# A nanobody against a chagasin-like domain

The target, a proteinase inhibitor I42 chagasin domain-containing protein from the PVC group: MTLVAALAAFFSACSTAGGKSGGSFTEADSGKTFETSPGAAFDIHLKGNYTTGYSWNIASCDKNIIQPAGSKYTPSQPQRVGSGGIHHYTFNIVGKGQTTLKITYHRVWEKDVTPAQTFTLQIISK

The starting nanobody: EVQLVESGGGLVQAGGSLRLSCVASGIDISDNWLAWYRQPPGNERDWVATIFPGYTHYADSVKGRFTVSRDNAKNTLYLQMNSLEPEDTATYYCWDPWTNIWGQGTLVTVSS

Folding the sequences together gives this model.
């Protein structure tokens, strides 16, 4: 039920920047660069299964450029605990500059363990 | 900005109960996950529990004795601690893993 997120997919016609519409990214987009401008928003959809104790956690970003706007989890099978699902993360572009958004998939109580997955997105906000 | 404020700590006798609160602002706890940690005197912080929408993970040492719950209207996370033991003595922290923000902590002392 994220109709707002569906709007993130268009990039045509009278765009104000090369990507004025927000982006919608998944694991497959890790390592990409997103060119944008203040006032835009984007969302990231990442698979996860929190019944295993794993969660996606922001490891680094420049909060003067991007800020988290919301998060939501949609289970794949709502009646079946442990089925996994999709984490939906929304961010706002709040400033100009360049930053790398890094999000890691790990159990927060396990110390000094390499994350099971890492997602990165290079943000260039002009 | 995210802020977390713990309260409810104090001195309690072994076998007793105590309810801790974590009031959140800047984050909607109904859509997010939060965690309880504790730091025993002279030791590192230990994980206690993580509450997700619809599911809670507990450390083995507290299963059956501690229960996490929330009041979404008050944006508040609770930790109900029953059958307390002296080894539960610690400063208890609420943590937002998404933003990596910790509360200030609330001290629980369990006397024998």
């Amino acid at each position: 039920m994220t109709l707002v997120a569906a709007l993130a997919a268009f990039f045509s016609a009278c765009s104000t920047a090369g990507g004025k519409s927000g982006g919608s990214f998944t694991e497959a987009d890790s390592g990409k660069t997103f060119e944008t401008s203040p006032g835009a928003a984007f969302d990231i959809h990442l698979k996860g299964n929190y019944t295993t104790g794993y969660s996606w956690n922001i490891a680094s970003c420049d909060k003067n450029i991007i800020q988290p706007a919301g998060s939501k989890y949609t289970p794949s099978q709502p009646q079946r605990v442990g089925s996994g699902g999709i984490h939906h993360y929304t961010f706002n572009i709040v400033g100009k500059g360049q930053t790398t958004l890094k999000i890691t998939y790990h159990r927060v109580w396990e110390k000094d363990v390499t994350p099971a997955q890492t997602f990165t997105l290079q943000i260039i906000s002009k | 900005e995210v802020q977390l404020v713990e309260s409810g700590g104090g001195l309690v006798q072994a076998g007793g109960s105590l309810r801790l609160s974590c009031v959140a602002s800047g984050i909607d706890i109904s859509d997010n996950w939060l965690a309880w940690y504790r730091q025993p005197p002279g030791n590192e912080r230990d994980w206690v529990a993580t509450i997700f929408p619809g599911y809670t993970h507990y450390a083995d040492s507290v299963k059956g004795r501690f229960t996490v719950s929330r009041d979404n209207a008050k944006n508040t996370l609770y930790l109900q601690m029953n059958s307390l033991e002296p080894e539960d003595t610690a400063t208890y922290y609420c943590w937002d893993p998404w933003t990596n923000i910790w509360g200030q902590g609330t001290l629980v002392t369990v006397s024998s």

The site spans several strands and neighbouring loops. Binder CDR3 meets a hydrophobic patch formed by target Ile58, Pro68, Tyr89, Phe91 and Ile103. CDR2 lies against target Tyr50 and Thr51, CDR1 against target Ser55 and Ser71, and the framework against the target loop carrying Val108, Trp109 and Lys111.

Plausible as they may be, all structures and binding effects here are computed, not measured. Numbering is sequential along each chain, and residues are the binder's unless assigned to the target. Each mutant is built on, and compared with, the incumbent, the best design so far.

## Leucine at 55, glutamate at 98

With leucine in place of Tyr55 and glutamate in place of Trp98, the mutant is predicted to bind more weakly. No reliable pose emerges. Tyr55 lies against target Tyr50 and Thr51, while Trp98 covers the hydrophobic patch, where burying a carboxylate would probably be costly.

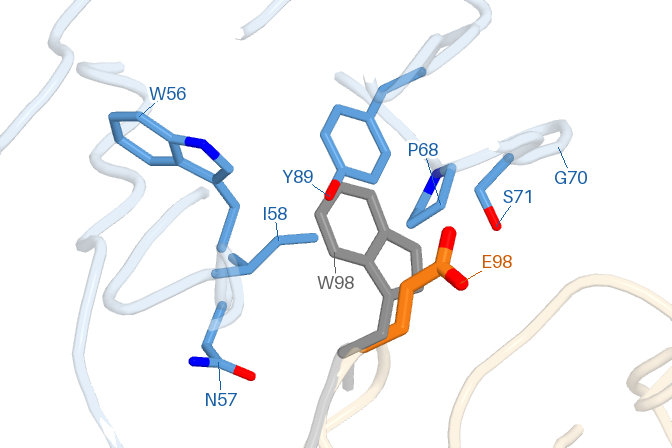
Glutamate (orange) in place of Trp98 (gray), laid onto the incumbent's pose near target Ile58, Pro68 and Tyr89 (blue). Only one of the repeated predictions is pictured each time, with dashes for its possible hydrogen bonds; only those that persist from model to model count as bonds in the text.

## Leucine at 33, tyrosine at 52

Leucine in place of Trp33 and tyrosine in place of Phe52 leave predicted affinity about the same. Leu33 loses target Tyr89 and only grazes target Ser55, while Tyr52 hydrogen-bonds to the backbone of target Gly53. Loss and gain may cancel; the incumbent stays.

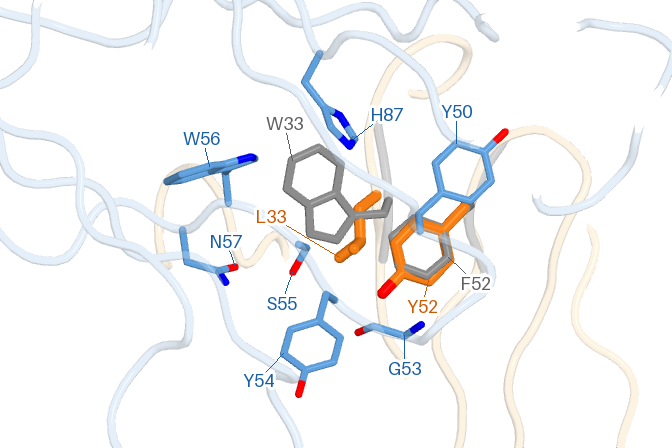
Leu33 and Tyr52 near target Tyr50, Gly53 and Ser55.

## Histidine at 55, arginine at 97

Histidine in place of Tyr55, with arginine in place of Pro97, is expected to reduce affinity sharply. The complex cannot be modelled with confidence. Histidine offers less packing surface, and arginine puts a long, charged chain where proline just brushes target Asn57; either could be responsible.

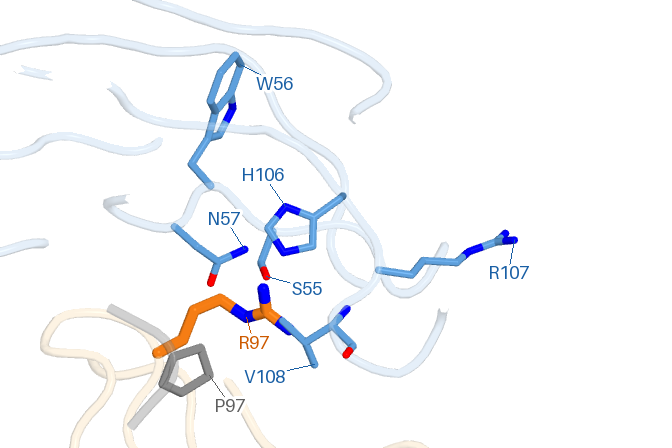
Arg97, laid onto the incumbent's pose, near target Asn57 and Val108.

## Asparagine at 33, valine at 97

With asparagine in place of Trp33 and valine in place of Pro97, predicted affinity is much higher. Asn33 trades ring packing for a hydrogen bond to target Ser55. Val97 packs against target Val108 and makes a backbone hydrogen bond to target Asn57, perhaps because valine has the amide hydrogen that proline lacks. This mutant becomes the incumbent.

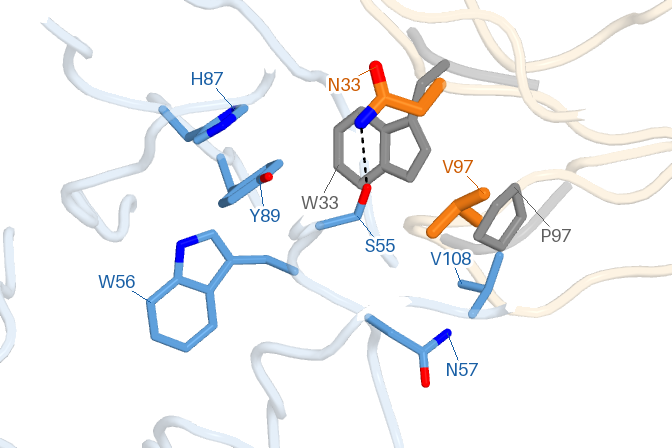
Asn33 and Val97 beside target Ser55, Asn57 and Val108.

## Isoleucine at 99, tryptophan at 100

Isoleucine in place of Thr99 and tryptophan in place of Asn100 are predicted to diminish binding greatly. Ile99 loosens the contact with target Pro68. Trp100 spreads from target Ile58 to Lys63 but gives up asparagine's hydrogen bond to the target Ile58 backbone. Added surface apparently cannot repay these losses.

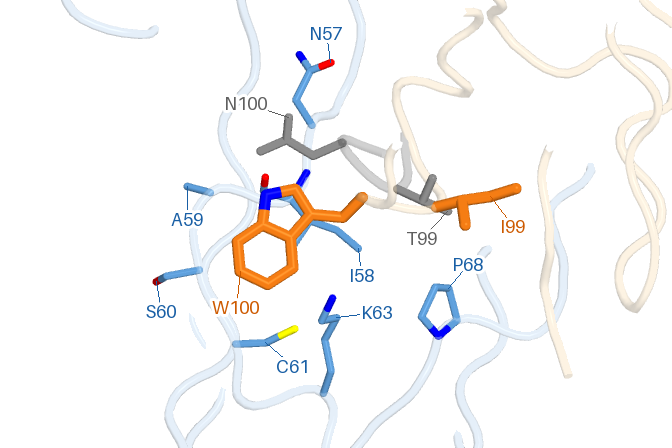
Ile99 and Trp100 near target Ile58, Lys63 and Pro68.

## Glutamine at 55, leucine at 98

The mutant with glutamine in place of Tyr55 and leucine in place of Trp98 is predicted to bind far worse. Its placement is uncertain. Two aromatic rings are gone, one from target Tyr50 and one from the hydrophobic patch, which leucine may be too small to fill.

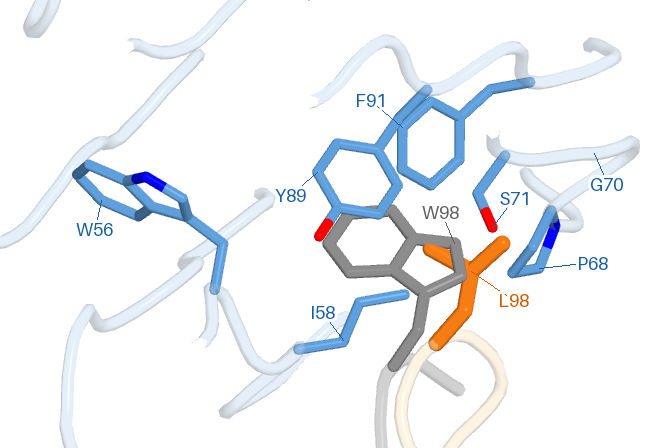
Leu98 with target Trp56, Ile58, Tyr89 and Phe91.

## Tryptophan at 33 and 55

Tryptophan in place of both Asn33 and Tyr55 is expected to enhance affinity. The restored Trp33 lies against target Tyr50, Gly53, Tyr54 and Ser55. Trp55 keeps tyrosine's packing on target Tyr50 and Thr51 and also reaches target Gly53 and Trp109. Broad rings seem to outweigh the hydrogen bonds surrendered, and both are carried forward.

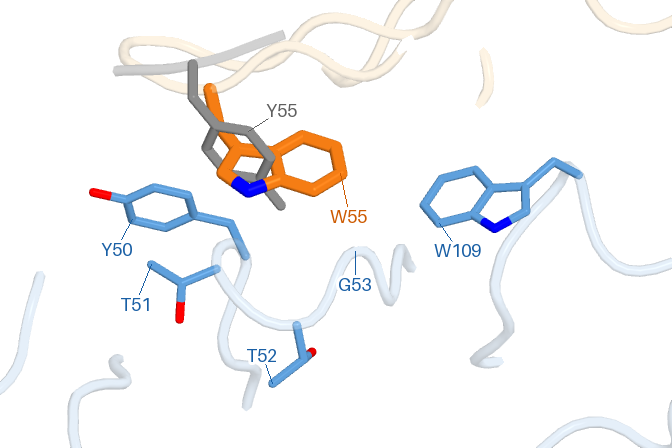
Trp55 among target Tyr50, Thr51, Gly53 and Trp109.

## Glutamate at 32, phenylalanine at 98

Predicted affinity is much lower with glutamate in place of Asn32 and phenylalanine in place of Trp98. The longer, charged side chain may spoil Asn32's hydrogen bond to target Ser71, and the ring in the patch shrinks. Without a dependable pose, the two effects cannot be separated.

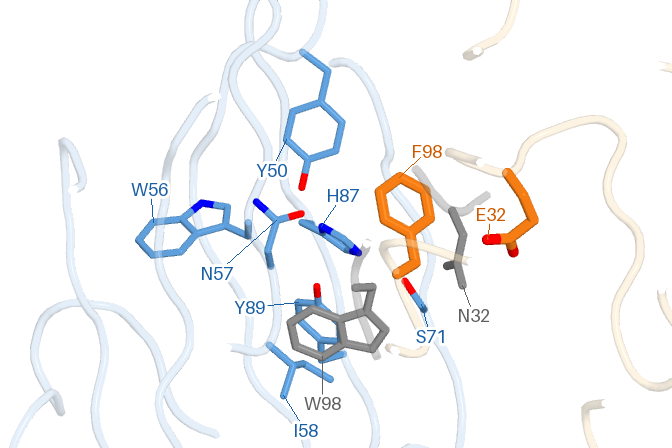
Glu32 and Phe98 with target Ile58, Ser71 and Tyr89.

## Tyrosine at 55, leucine at 99

Tyrosine in place of Trp55 and leucine in place of Thr99 give a mutant predicted to bind worse. The smaller ring lets go of target Tyr50 and Thr51, and Leu99 moves from target Pro68 to Gly70. CDR1 also loses hydrogen bonds to target Ser71 and Tyr73, suggesting a wider disturbance.

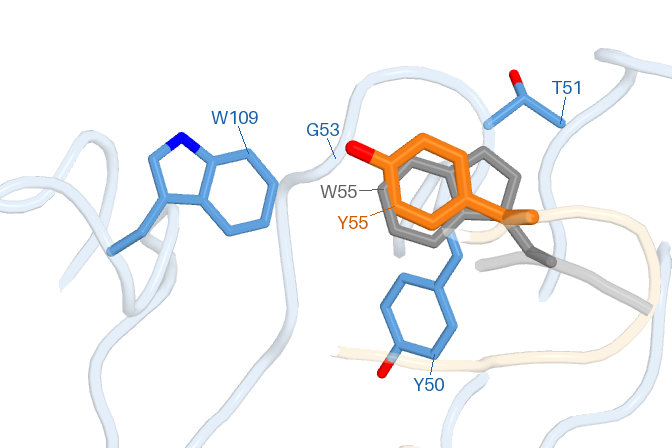
Tyrosine in place of Trp55 near target Tyr50, Thr51, Gly53 and Trp109.

## Glutamate at 31, leucine at 52

With glutamate in place of Asp31 and leucine in place of Phe52, the nanobody is predicted to bind much more weakly. Glu31 misses aspartate's hydrogen bond to the target Tyr73 backbone. Leu52 retains target Tyr50 but loses target Tyr73 and His87. The pose shifts, breaking framework bonds to target Val108 and Lys111.

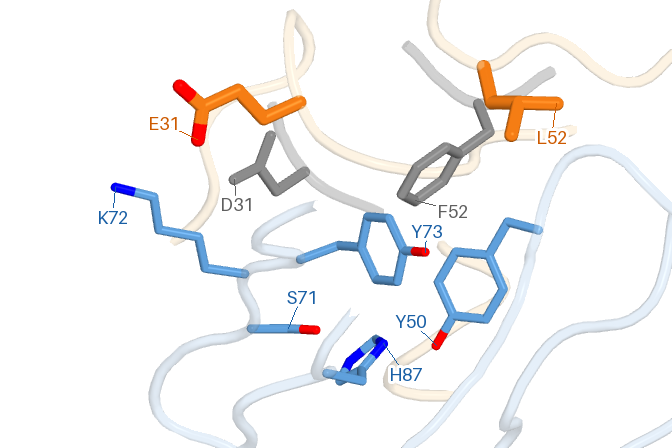
Glu31 and Leu52 near target Tyr50, Lys72, Tyr73 and His87.

## Tyrosine at 95, asparagine at 99

Tyrosine in place of Trp95 and asparagine in place of Thr99 are expected to reduce affinity substantially. Tyr95 exchanges packing on target Val108 for a hydrogen bond to target Asn57, and Asn99 merely skims target Pro68. Polar groups seem poor replacements for these nonpolar contacts, though CDR1 loses hydrogen bonds too.

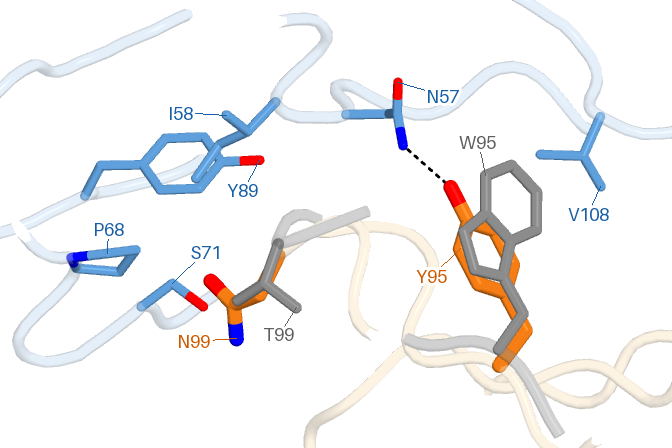
Tyr95 and Asn99 near target Asn57, Pro68 and Val108.

## Tyrosine at 52, lysine at 53

With tyrosine in place of Phe52 and lysine in place of Pro53, predicted affinity is far lower. No convincing pose is found. Tyr52 was tolerated earlier, in a different background, so suspicion falls on lysine, which removes a backbone constraint and adds charge beside target Tyr50.

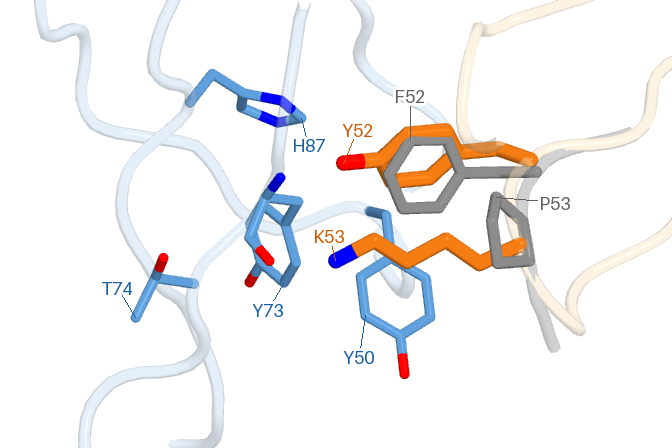
Tyr52 and Lys53, laid onto the incumbent's pose, near target Tyr50, Tyr73 and His87.

## Phenylalanine at 50, aspartate at 53

Phenylalanine in place of Thr50 and aspartate in place of Pro53 are predicted to diminish binding markedly. The local contacts do not explain this: Phe50 packs more fully against target Val108 and Trp109, and Asp53 hydrogen-bonds to target Tyr50. Framework bonds to target Val108 and Lys111 disappear, however, perhaps displaced by the added bulk.

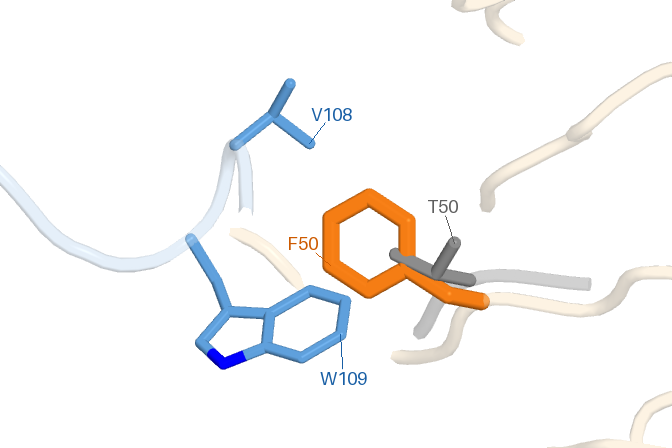
Phe50 beside target Val108 and Trp109.

## Lysine at 57, phenylalanine at 98

The mutant with lysine in place of His57 and phenylalanine in place of Trp98 is predicted to bind more tightly. Lys57, like histidine, rests on target Trp109, where a cation–π interaction is conceivable. Phe98 keeps most of tryptophan's packing and the backbone hydrogen bond to target Ile58, which casts suspicion on Glu32 in the earlier pairing. The contacts show no clear source of the gain, and Glu44 even loses its salt bridge to target Lys111. This is the new incumbent.

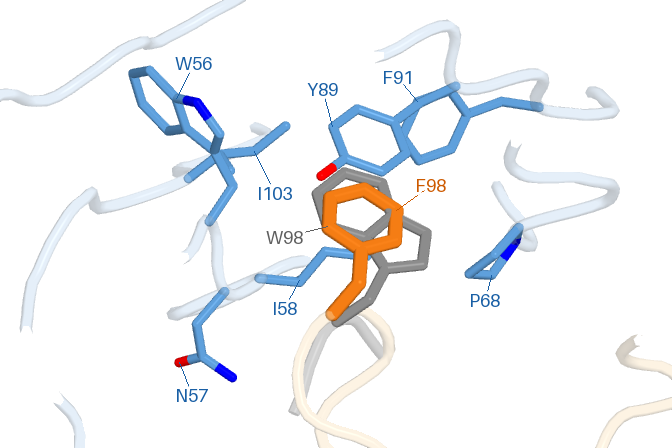
Phe98 among target Trp56, Ile58, Tyr89, Phe91 and Ile103.

## Asparagine at 31, tyrosine at 98

Asparagine in place of Asp31, with tyrosine in place of Phe98, is predicted to make the nanobody bind far worse. Asn31 loses the backbone hydrogen bond to target Ser71. Tyr98 leaves target Trp56, Ile58 and Ile103 and bonds to the backbone of target Ala69, Gly70 and Thr90. Its hydroxyl may draw the ring out of the patch.

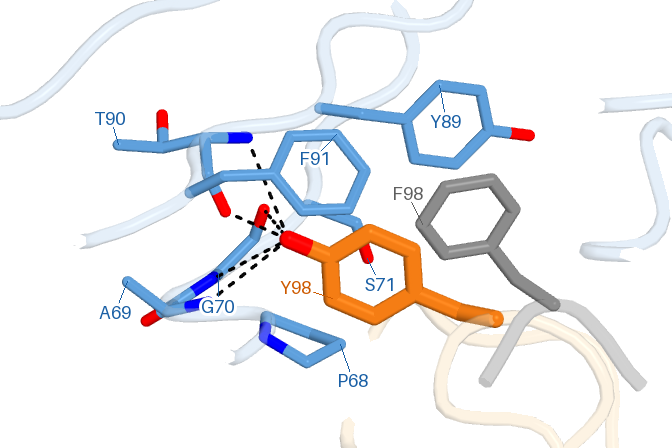
Tyr98 near target Ala69, Gly70, Tyr89 and Thr90.

## Leucine at 98, serine at 99

Predicted affinity is much lower with leucine in place of Phe98 and serine in place of Thr99. The model settles on no trustworthy pose. Both substitutions remove nonpolar surface, probably thinning the packing against the patch and target Pro68 at its edge.

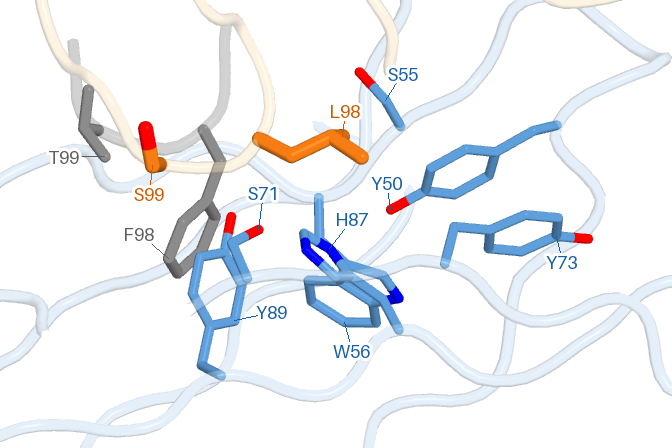
Leu98 and Ser99 with target Trp56, Ser71 and Tyr89.

## Glycine at 33, tyrosine at 98

Glycine in place of Trp33 and tyrosine in place of Phe98 are expected to reduce affinity greatly. Gly33 makes no lasting contact where tryptophan met target Tyr50, Ser55 and His87. Tyr98 again abandons target Trp56 and Ile103, this time hydrogen-bonding to target His87, consistent with a hydroxyl seeking polar partners.

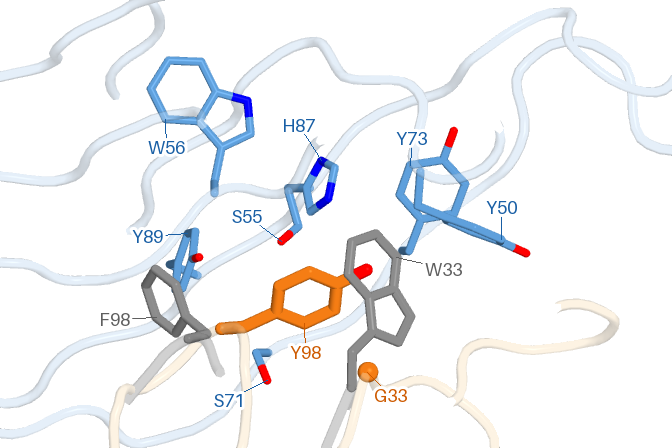
Gly33 and Tyr98 near target Ser55, His87 and Tyr89.

## Isoleucine at 95 and 100

With isoleucine in place of both Trp95 and Asn100, the mutant is predicted to bind more weakly. Ile95 falls short of target Asn57 and Val108. Ile100 touches target Asn57, but its side chain cannot hydrogen-bond to the target Ile58 backbone. Val97 loses its backbone bond as well.

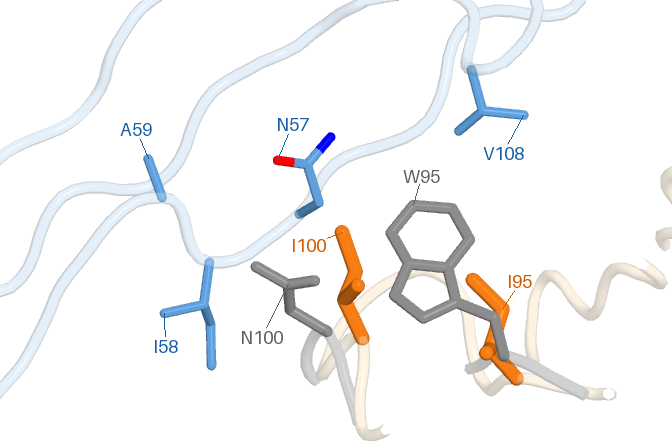
Ile95 and Ile100 near target Asn57, Ile58 and Val108.

## What the target asks of a binder

The best design carries Trp55, Lys57, Val97 and Phe98, and is predicted, with a confidently modelled interface, to bind far better than the starting nanobody.

Its sequence: EVQLVESGGGLVQAGGSLRLSCVASGIDISDNWLAWYRQPPGNERDWVATIFPGWTKYADSVKGRFTVSRDNAKNTLYLQMNSLEPEDTATYYCWDVFTNIWGQGTLVTVSS

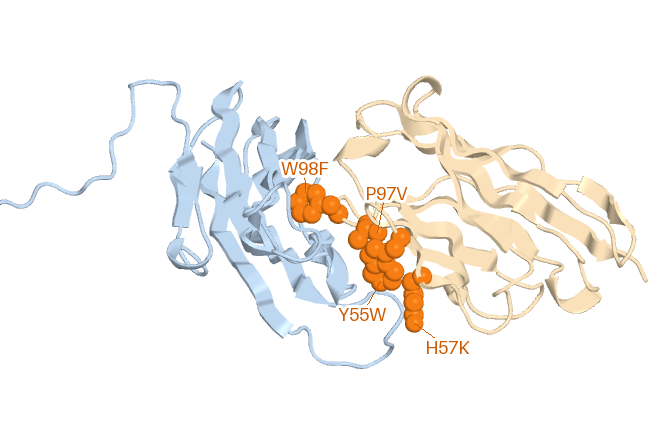
The final complex, target pale blue and binder pale orange, with side chains that differ from the start as orange spheres.

Because substitutions came in pairs, individual roles remain inferences. The predictions favor phenylalanine or tryptophan at 98, seated in the hydrophobic patch, with backbone hydrogen bonds from Val97 and residue 98 to target Asn57 and Ile58. Around this anchor they favor Trp95 against target Val108, Thr99 against target Pro68, and Asn100 bonded to the target Ile58 backbone.

Around target Tyr50 they favor aromatic rings at 52 and 55, especially Trp55, with proline kept at 53. Position 33 is more accommodating, accepting tryptophan, asparagine or leucine. Target Trp109 is met by Trp47 and Lys57, and Asp31 and Asn32 are best retained near target Ser71.

The predictions weigh against glutamate, leucine or tyrosine at 98, glycine at 33, charge at 53, and bulky nonpolar side chains at 50, 99 or 100, where any new packing comes with contacts lost elsewhere.